The starting design is a 119-residue nanobody (VHH) modelled against a DUF559 domain-containing protein from Actinomycetota. Every structure and outcome here is a computed prediction, and none has been tested in the laboratory.

Target sequence: MSALRRRDNVPELAVRRRLHARGLRYRVTWPVPGQRRRTIDIAFTRARVAVYIDGCFWHGCPLHGTMPRSNTAWWEAKLSANRARDASVTSQLEELGWTVMRFWEHESPDAVAERIYAVVCAPAM

Starting binder sequence: QLQLVESGGGLVQPGGSLRLSCEASGFTVSRKLMYWYRQAPGKQRELVAFITINMRRYYADSVKGRFTISRDNAKNTVYLQMNSLRPEDTAIYYCAKDIYVGGGQEPYWGKGTPVTVSS

Here is the predicted structure of the unmutated complex.
């Protein structure tokens, strides 16, 4: 799989640029151990930090998630399934010793990058 | 059911020490990024310290060298040792997990434990 980010994910790219400017090295679209079809958006493999930048609609953002007016029960089930999938992947990564950070795409990329930097560069012991 | 129970707050003189405890139930603290936050009257909550799964530790500049975060996995408890306390450390202190959550996770805050450093 290509390490390159898809061109149209502007919020993730904004975060990545700030991480790169701070001298951090990371992998993009990195495979989740033991799961062929799941990836980590931004992975710090040495520090074992996994970062996701979640789209507001598909991940049920409290501020920007909107419920379509038709087929409401269907959409509630679909969003609930997406949230359950996110939680399952997070739990699996945590069992493998990864620190998982999930941010909404609407969050300031400066603030997000600052937080990621603090976690990745926190001294061991 | 998830719980975070903070304790160890109280009234202390400037220069004194307190040890805050955060006992967790319903999940394992060694598997989570665990935080201490504080909120002074009239101010927003601010990050004080965190500890990662891999024992990496962060401190806000205002508390570096005075506060120490630690974890006891056998007791499922996170601690904040606060030394050389100052009046500006007066706040309600909150233990938390999963502050940076997208879909599938929910942030969870403890009730808080008040700390007053008299002036």
């Amino acid at each position: 799989m290509s390490a390159l980010r898809r061109r149209d994910n502007v919020p993730e790219l904004a975060v990545r640029r700030r991480l790169h400017a701070r001298g951090l090295r990371y992998r993009v679209t990195w495979p989740v151990p033991g799961q062929r079809r799941r990836t980590i958006d931004i992975a710090f493999t040495r520090a074992r930090v996994a970062v996701y930048i979640d789209g507001c609609f598909w991940h049920g953002c409290p501020l920007h998630g909107t419920m379509p007016r038709s087929n409401t029960a269907w959409w509630e089930a679909k969003l609930s399934a997406n949230r359950a999938r996110d939680a399952s992947v997070t739990s699996q990564l945590e069992e493998l010793g990864w620190t998982v950070m999930r941010f909404w795409e609407h969050e300031s990329p400066d603030a997000v990058a600052e937080r990621i930097y603090a976690v990745v560069c926190a001294p061991a012991m | 059911q998830l719980q975070l129970v903070e304790s160890g707050g109280g009234l202390v003189q400037p220069g004194g020490s307190l040890r805050l405890s955060c006992e967790a139930s319903g999940f394992t603290v060694s598997r989570k990024l665990m935080y201490w936050y504080r909120q002074a009257p009239g101010k927003q909550r601010e990050l004080v310290a965190f500890i990662t799964i891999n024992m990496r530790r962060y401190y806000a500049d205002s508390v570096k060298g005075r506060f120490t975060i630690s974890r006891d996995n056998a007791k499922n408890t996170v601690y904040l040792q606060m030394n050389s306390l100052r009046p500006e450390d007066t706040a309600i202190y909150y233990c938390a997990k999963d502050i940076y959550v997208g879909g599938g996770q929910e942030p969870y805050w403890g009730k808080g434990t008040p700390v007053t450093v008299s002036s």

Residues are numbered sequentially along each chain, not by an antibody scheme. All three binding loops meet the target. In CDR1, Arg31 and Lys32 face the target helix bearing Glu94 and Glu95, while Leu33 rests on target Thr99. CDR2 reaches from that region to the target's last helix and the tail beyond it, Ala122 to Met125. In CDR3, Tyr100 and Val101 make backbone hydrogen bonds with a target strand at Arg102.

Each step makes one replacement in the best design so far, called the reference.

## Step 1: N54L

Binder Asn54, in CDR2, only grazes target Ala47, Arg48 and Gly97. With N54L, the predicted hold of the binder on the target is essentially unchanged, and the reference keeps asparagine.

Leucine lies against target Arg48, and binder Arg56 gains contact with target Ala124. Extra contacts evidently need not add up to an advantage.

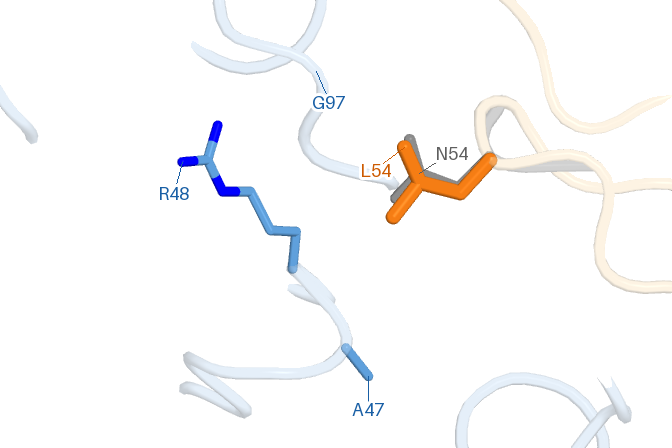
N54L beside target Ala47, Arg48 and Gly97, with the old side chain in gray, the new one in orange and target residues in blue. Dashes in these pictures mark polar contacts in a single prediction; the text follows the consensus of the predictions, so the two can differ.

## Step 2: R56F

Binder Arg56, in CDR2, hydrogen-bonds to the backbone of target Ala122 and rests against Ala122 and Pro123. The R56F mutant is predicted to bind the target far less avidly than the reference and is set aside.

The variant cannot be placed reliably on the target. Phenylalanine offers packing surface but no side-chain hydrogen-bond donor, so losing the bond to the tail is a plausible cause.

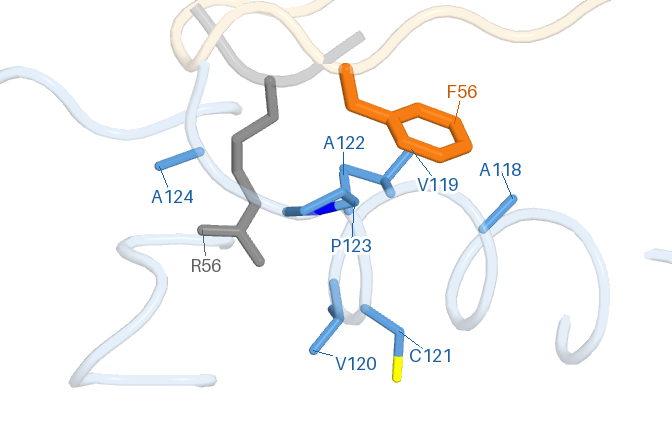
R56F beside target residues Ala118 to Ala124.

## Step 3: R56E

The same arginine, with its bond to target Ala122, now becomes glutamate. Relative to the reference, R56E makes the nanobody a much poorer predicted binder, so arginine stays.

No dependable complex emerges. Glutamate is shorter, reverses the charge and cannot normally donate a hydrogen bond to a backbone carbonyl, which suggests that polarity alone is not enough here.

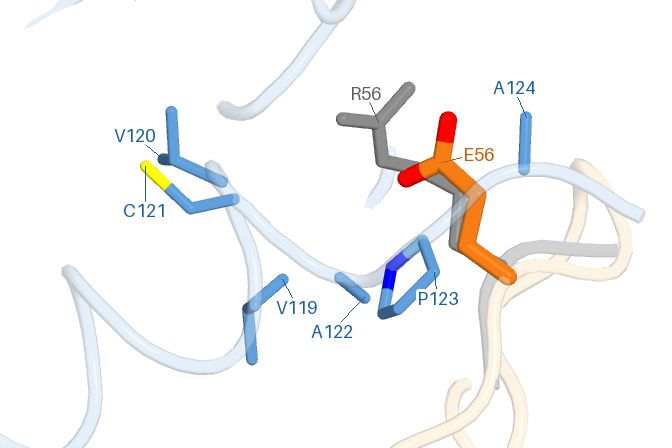
R56E beside target residues Val119 to Ala124.

## Step 4: Q105L

Binder Gln105, in CDR3, sits against target Thr90. With Q105L, the modelled hold on the target loosens, and the replacement is dropped.

The variant's placement is uncertain, so its contacts cannot be read. Leucine is similar in size to glutamine but lacks the amide, hinting that this site favors a group able to form hydrogen bonds.

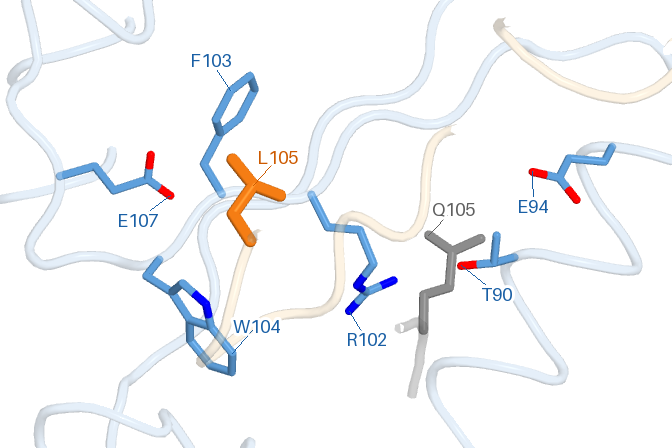
Q105L, laid onto the reference pose, near target Thr90, Glu94, Arg102 and Trp104.

## Step 5: G103Y

Binder Gly103, in CDR3, hydrogen-bonds through its backbone to target Asp54. The G103Y mutant is expected to bind about as the reference does and is not carried forward.

The tyrosine ring meets target His59 and Arg83, while its backbone bonds to target Arg102 instead of Asp54. The loop appears to trade one set of interactions for another of similar worth.

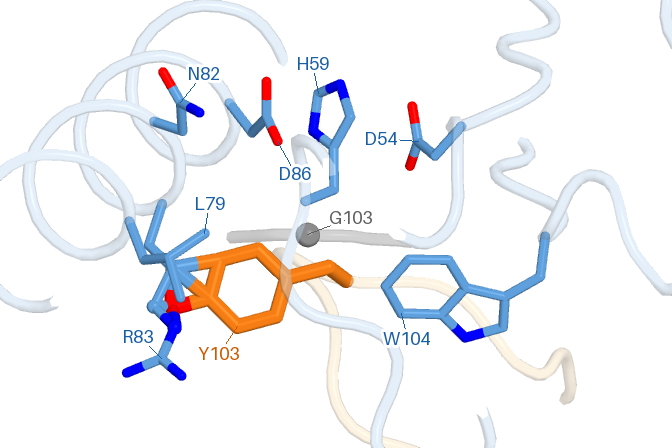
G103Y among target residues including Asp54, His59, Arg83 and Trp104.

## Step 6: L33W

Binder Leu33, in CDR1, rests on Thr99 in a target strand. Relative to the reference, L33W gives a far poorer predicted binder, and leucine remains.

The model finds no convincing arrangement for the pair. Tryptophan's large, rigid ring system probably cannot fit the space that leucine occupies against the strand.

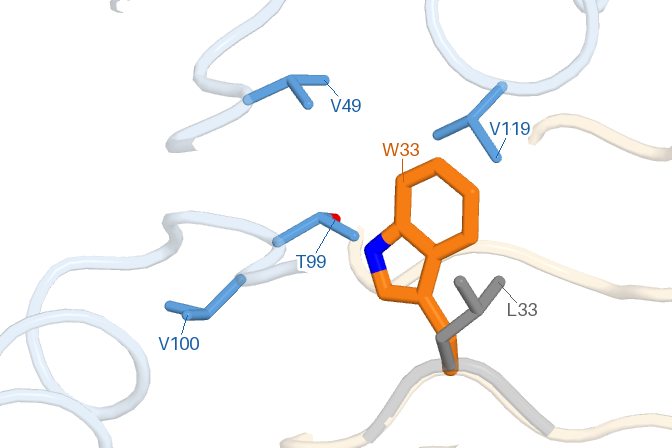
L33W, laid onto the reference pose, near target Val49, Thr99, Val100 and Val119.

## Step 7: F50L

Binder Phe50, in CDR2, covers Ala118 and Val119 on the target's last helix. With F50L, the binder's hold is predicted to loosen, so phenylalanine is retained.

There is no trustworthy pose to inspect. Leucine is still hydrophobic, but it may be too small to cover this nonpolar patch as the broad aromatic ring does.

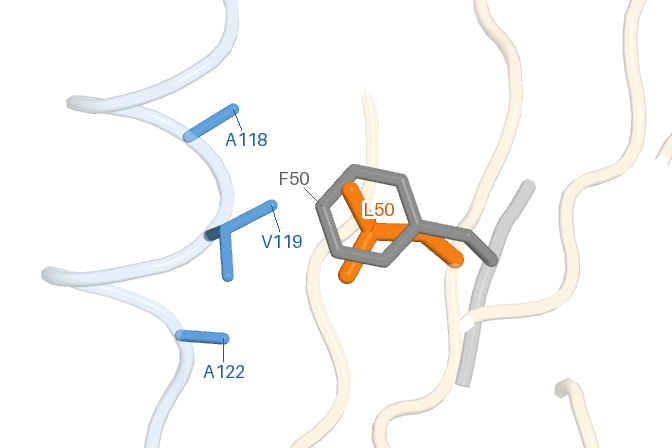
F50L opposite target Ala118, Val119 and Ala122.

## Step 8: R56W

Tryptophan replaces binder Arg56, which lies along target Ala122 and Pro123. The R56W mutant is predicted to bind far less avidly than the reference and is discarded.

Its position on the target is unresolved. Tryptophan does carry a hydrogen-bond donor, but one fixed in a bulky ring, so arginine's flexible reach or positive charge may matter as well.

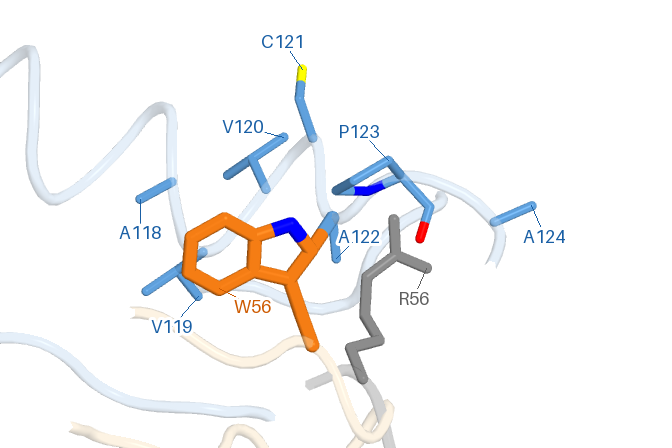
R56W beside target residues Ala118 to Ala124.

## Step 9: R57V

Binder Arg57, in CDR2, makes a backbone-to-backbone hydrogen bond with target Pro123. Relative to the reference, R57V makes the nanobody a better predicted binder, and this variant becomes the reference.

Valine preserves that bond and adds contact with target Met125. A compact nonpolar side chain suits methionine, and valine's preference for an extended backbone may also steady the pairing with the tail.

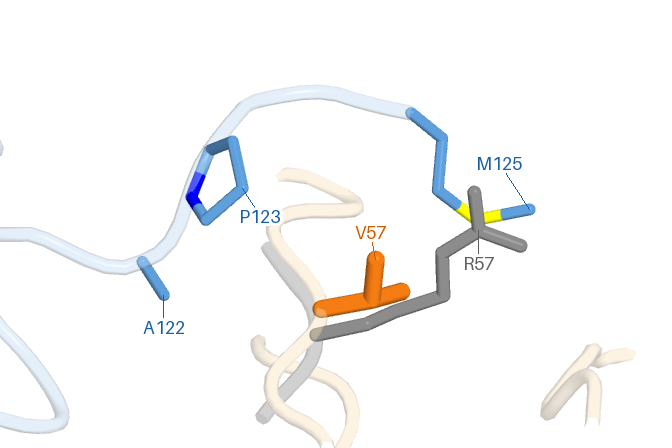
R57V near target Ala122, Pro123 and Met125.

## Step 10: Y58L

Binder Tyr58, in CDR2, leans on target Ala118. With Y58L, the computed hold on the target is about the same, and the reference keeps tyrosine.

Leucine also reaches Ala118, and binder Leu33 picks up target Val119. Neither the aromatic ring nor the hydroxyl seems essential at this position.

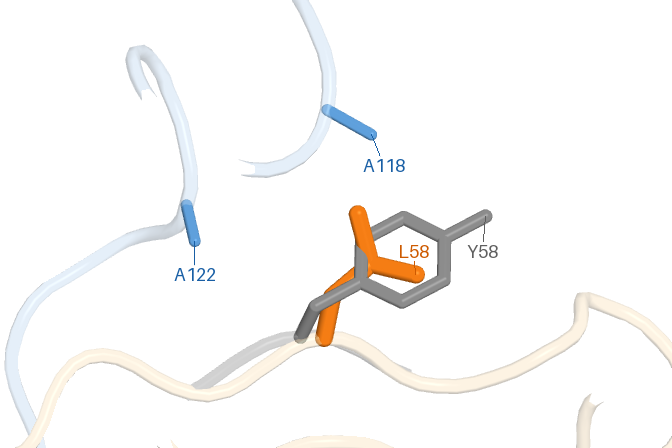
Y58L near target Ala118 and Ala122.

## Step 11: G102W

Binder Gly102, in CDR3, makes only glancing contact with target Asp54, Arg102 and Trp104. The G102W mutant is expected to bind less avidly than the reference, so glycine stays.

The new tryptophan hydrogen-bonds to the backbone of target Arg102 and presses against target Arg102 and Trp104. These added contacts do not explain the decline. One possibility is that the loop needs glycine's conformational freedom.

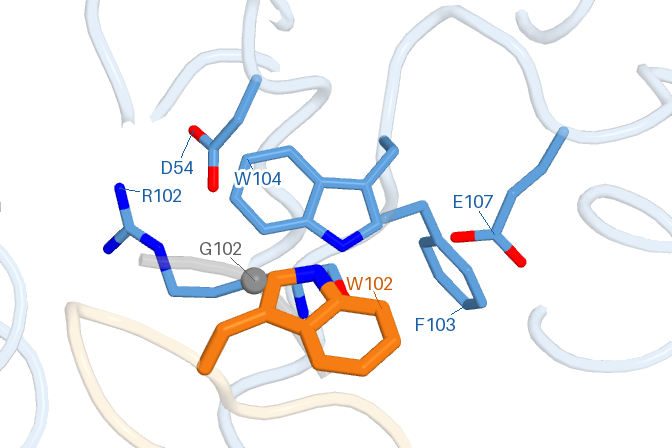
G102W among target Asp54, Arg102, Phe103, Trp104 and Glu107.

## Step 12: R56Y

Tyrosine takes the place of binder Arg56, the hydrogen-bond partner of target Ala122. Relative to the reference, R56Y yields a much poorer predicted binder and is not adopted.

No well-defined complex results. Three aromatic residues and an acid all fare badly here, consistent with a need for a long, flexible, positively charged donor, though these variants do not separate those properties.

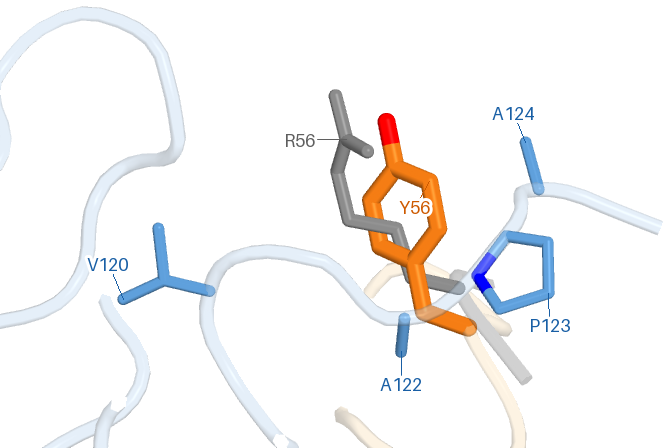
R56Y beside target Val120, Ala122, Pro123 and Ala124.

## Step 13: I51L

Binder Ile51, in CDR2, just brushes target Met125. With I51L, the predicted hold on the target tightens, and the replacement joins R57V in the reference.

Leucine itself still hardly meets Met125. Elsewhere, binder Arg31 settles against target Glu95 and binder Gln105 against target Arg102, while binder Tyr58 leaves target Ala118. The benefit is probably indirect, perhaps from altered packing within the nanobody that shifts how it sits.

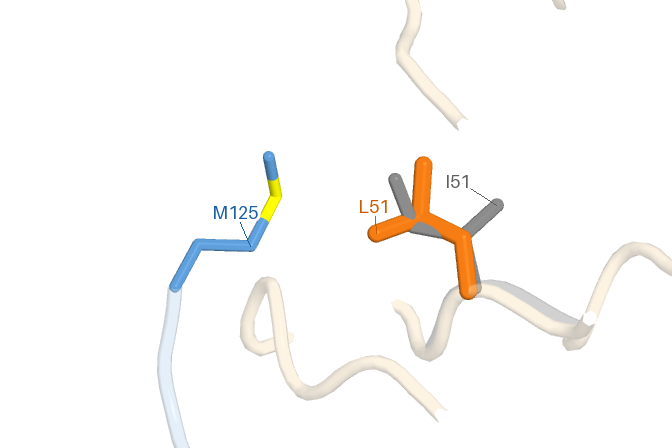
I51L near target Met125.

## Step 14: I53P

Binder Ile53, in CDR2, lies against target Glu94 and Gly97. The I53P mutant is predicted to bind more avidly than the reference and takes its place.

Proline rests on target Thr99, and the other loops gain polar contacts. Binder Arg31 forms a salt bridge with target Glu95, binder Tyr100 hydrogen-bonds to target Arg115, and binder Gly102 pairs its backbone with that of target Arg102. Proline restricts backbone rotation and may hold CDR2 in a shape that seats the whole interface better.

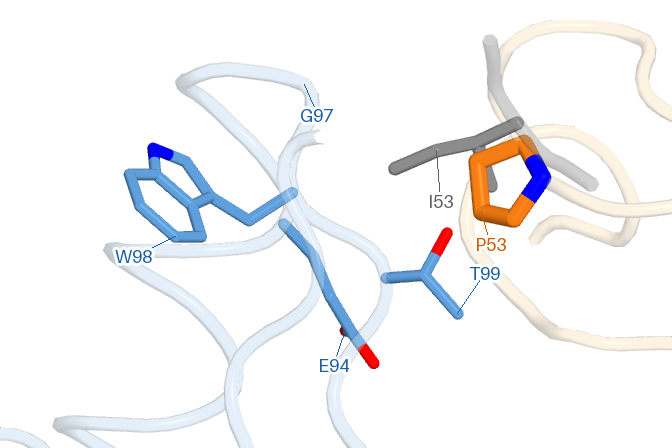
I53P beside target Glu94, Gly97, Trp98 and Thr99.

## Step 15: R31K

Binder Arg31, in CDR1, now has a salt bridge to target Glu95. Relative to the reference, R31K gives a roughly equivalent predicted binder, and arginine is kept.

Lysine maintains the bridge and also touches target Glu94. Either long, positive side chain appears to suit this acidic stretch of helix.

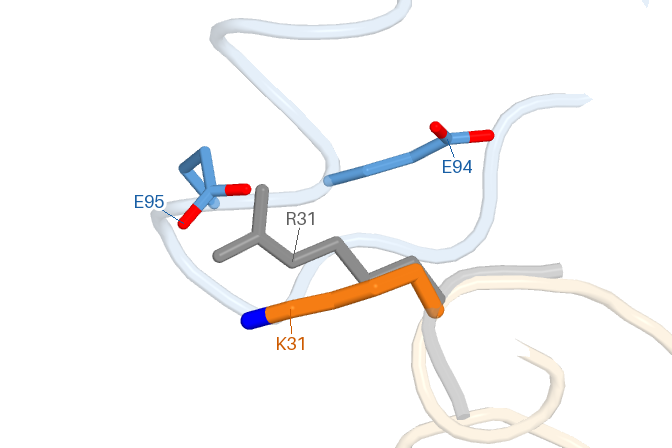
R31K facing target Glu94 and Glu95.

## Step 16: K32S

Binder Lys32, in CDR1, lies against target Glu94 and forms a salt bridge with it. With K32S, the modelled hold on the target tightens, and the replacement is carried forward.

Serine has no steady contact with the target. However, target Arg115 gains a hydrogen bond from binder Tyr35 and a salt bridge with binder Asp98, while binder Tyr100 leaves target Phe103 and Arg115 for Arg83. Removing the long lysine may permit a rearrangement worth more than the bridge it gives up.

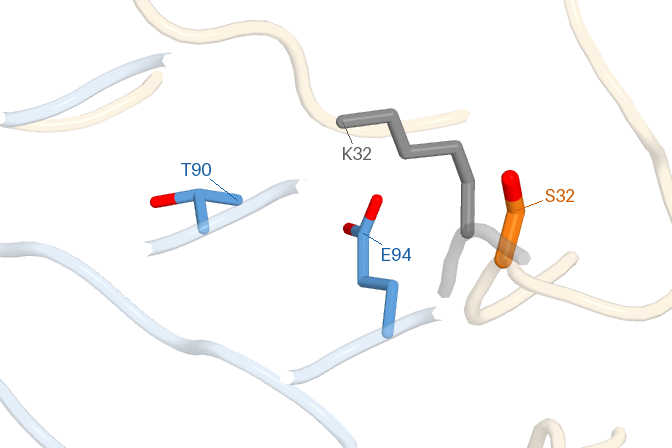
K32S near target Thr90 and Glu94.

## The best design

The best design of the series combines K32S/I51L/I53P/R57V. It is predicted to be a far better binder than the start, and its interface is modelled with confidence.

Final binder sequence: QLQLVESGGGLVQPGGSLRLSCEASGFTVSRSLMYWYRQAPGKQRELVAFLTPNMRVYYADSVKGRFTISRDNAKNTVYLQMNSLRPEDTAIYYCAKDIYVGGGQEPYWGKGTPVTVSS

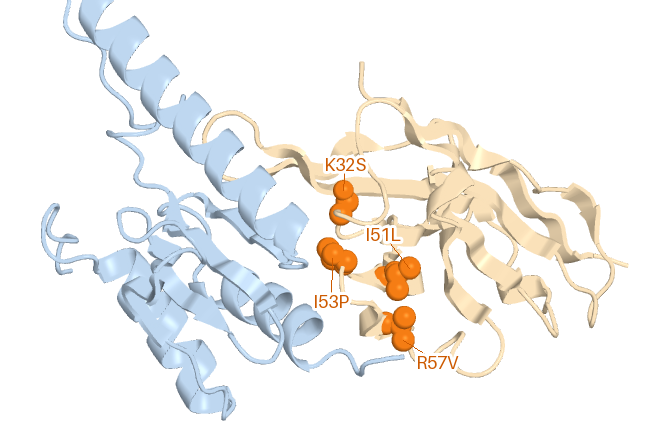
The whole final complex, with the target in pale blue, the binder in pale orange and the side chains that differ from the start as orange spheres.

## What this target wants

At the target's tail, the predictions favor backbone pairing supported by nonpolar contact. Binder Met55 and Val57 bond to the backbones of target Met125 and Pro123 respectively, and both lie against Met125. Binder Arg56 bonds to target Ala122 and is strongly preferred over every alternative tried. Nearby, the models favor aromatic Phe50 over target Ala118 and Val119, and the moderate bulk of Leu33 and Pro53 against target Thr99. Binder Leu51 seems to help indirectly.

The polar surface calls for matched partners: arginine or lysine at binder position 31 for target Glu95, and a small serine in preference to lysine at position 32. In the final model, binder Tyr35 and Asp98 engage target Arg115, and binder Tyr100 meets target Arg83, Asp86 and Arg102, although no step tests these three binder residues. Binder Gln105 hydrogen-bonds to the target strand at Val100 and Arg102, which fits a preference for an amide there.

Among the binder's other options, leucine at 54 or 58 and tyrosine at 103 are tolerated without clear gain. The predictions argue against aromatic or acidic residues at 56, tryptophan at 33 or 102, and leucine in place of Phe50 or Gln105.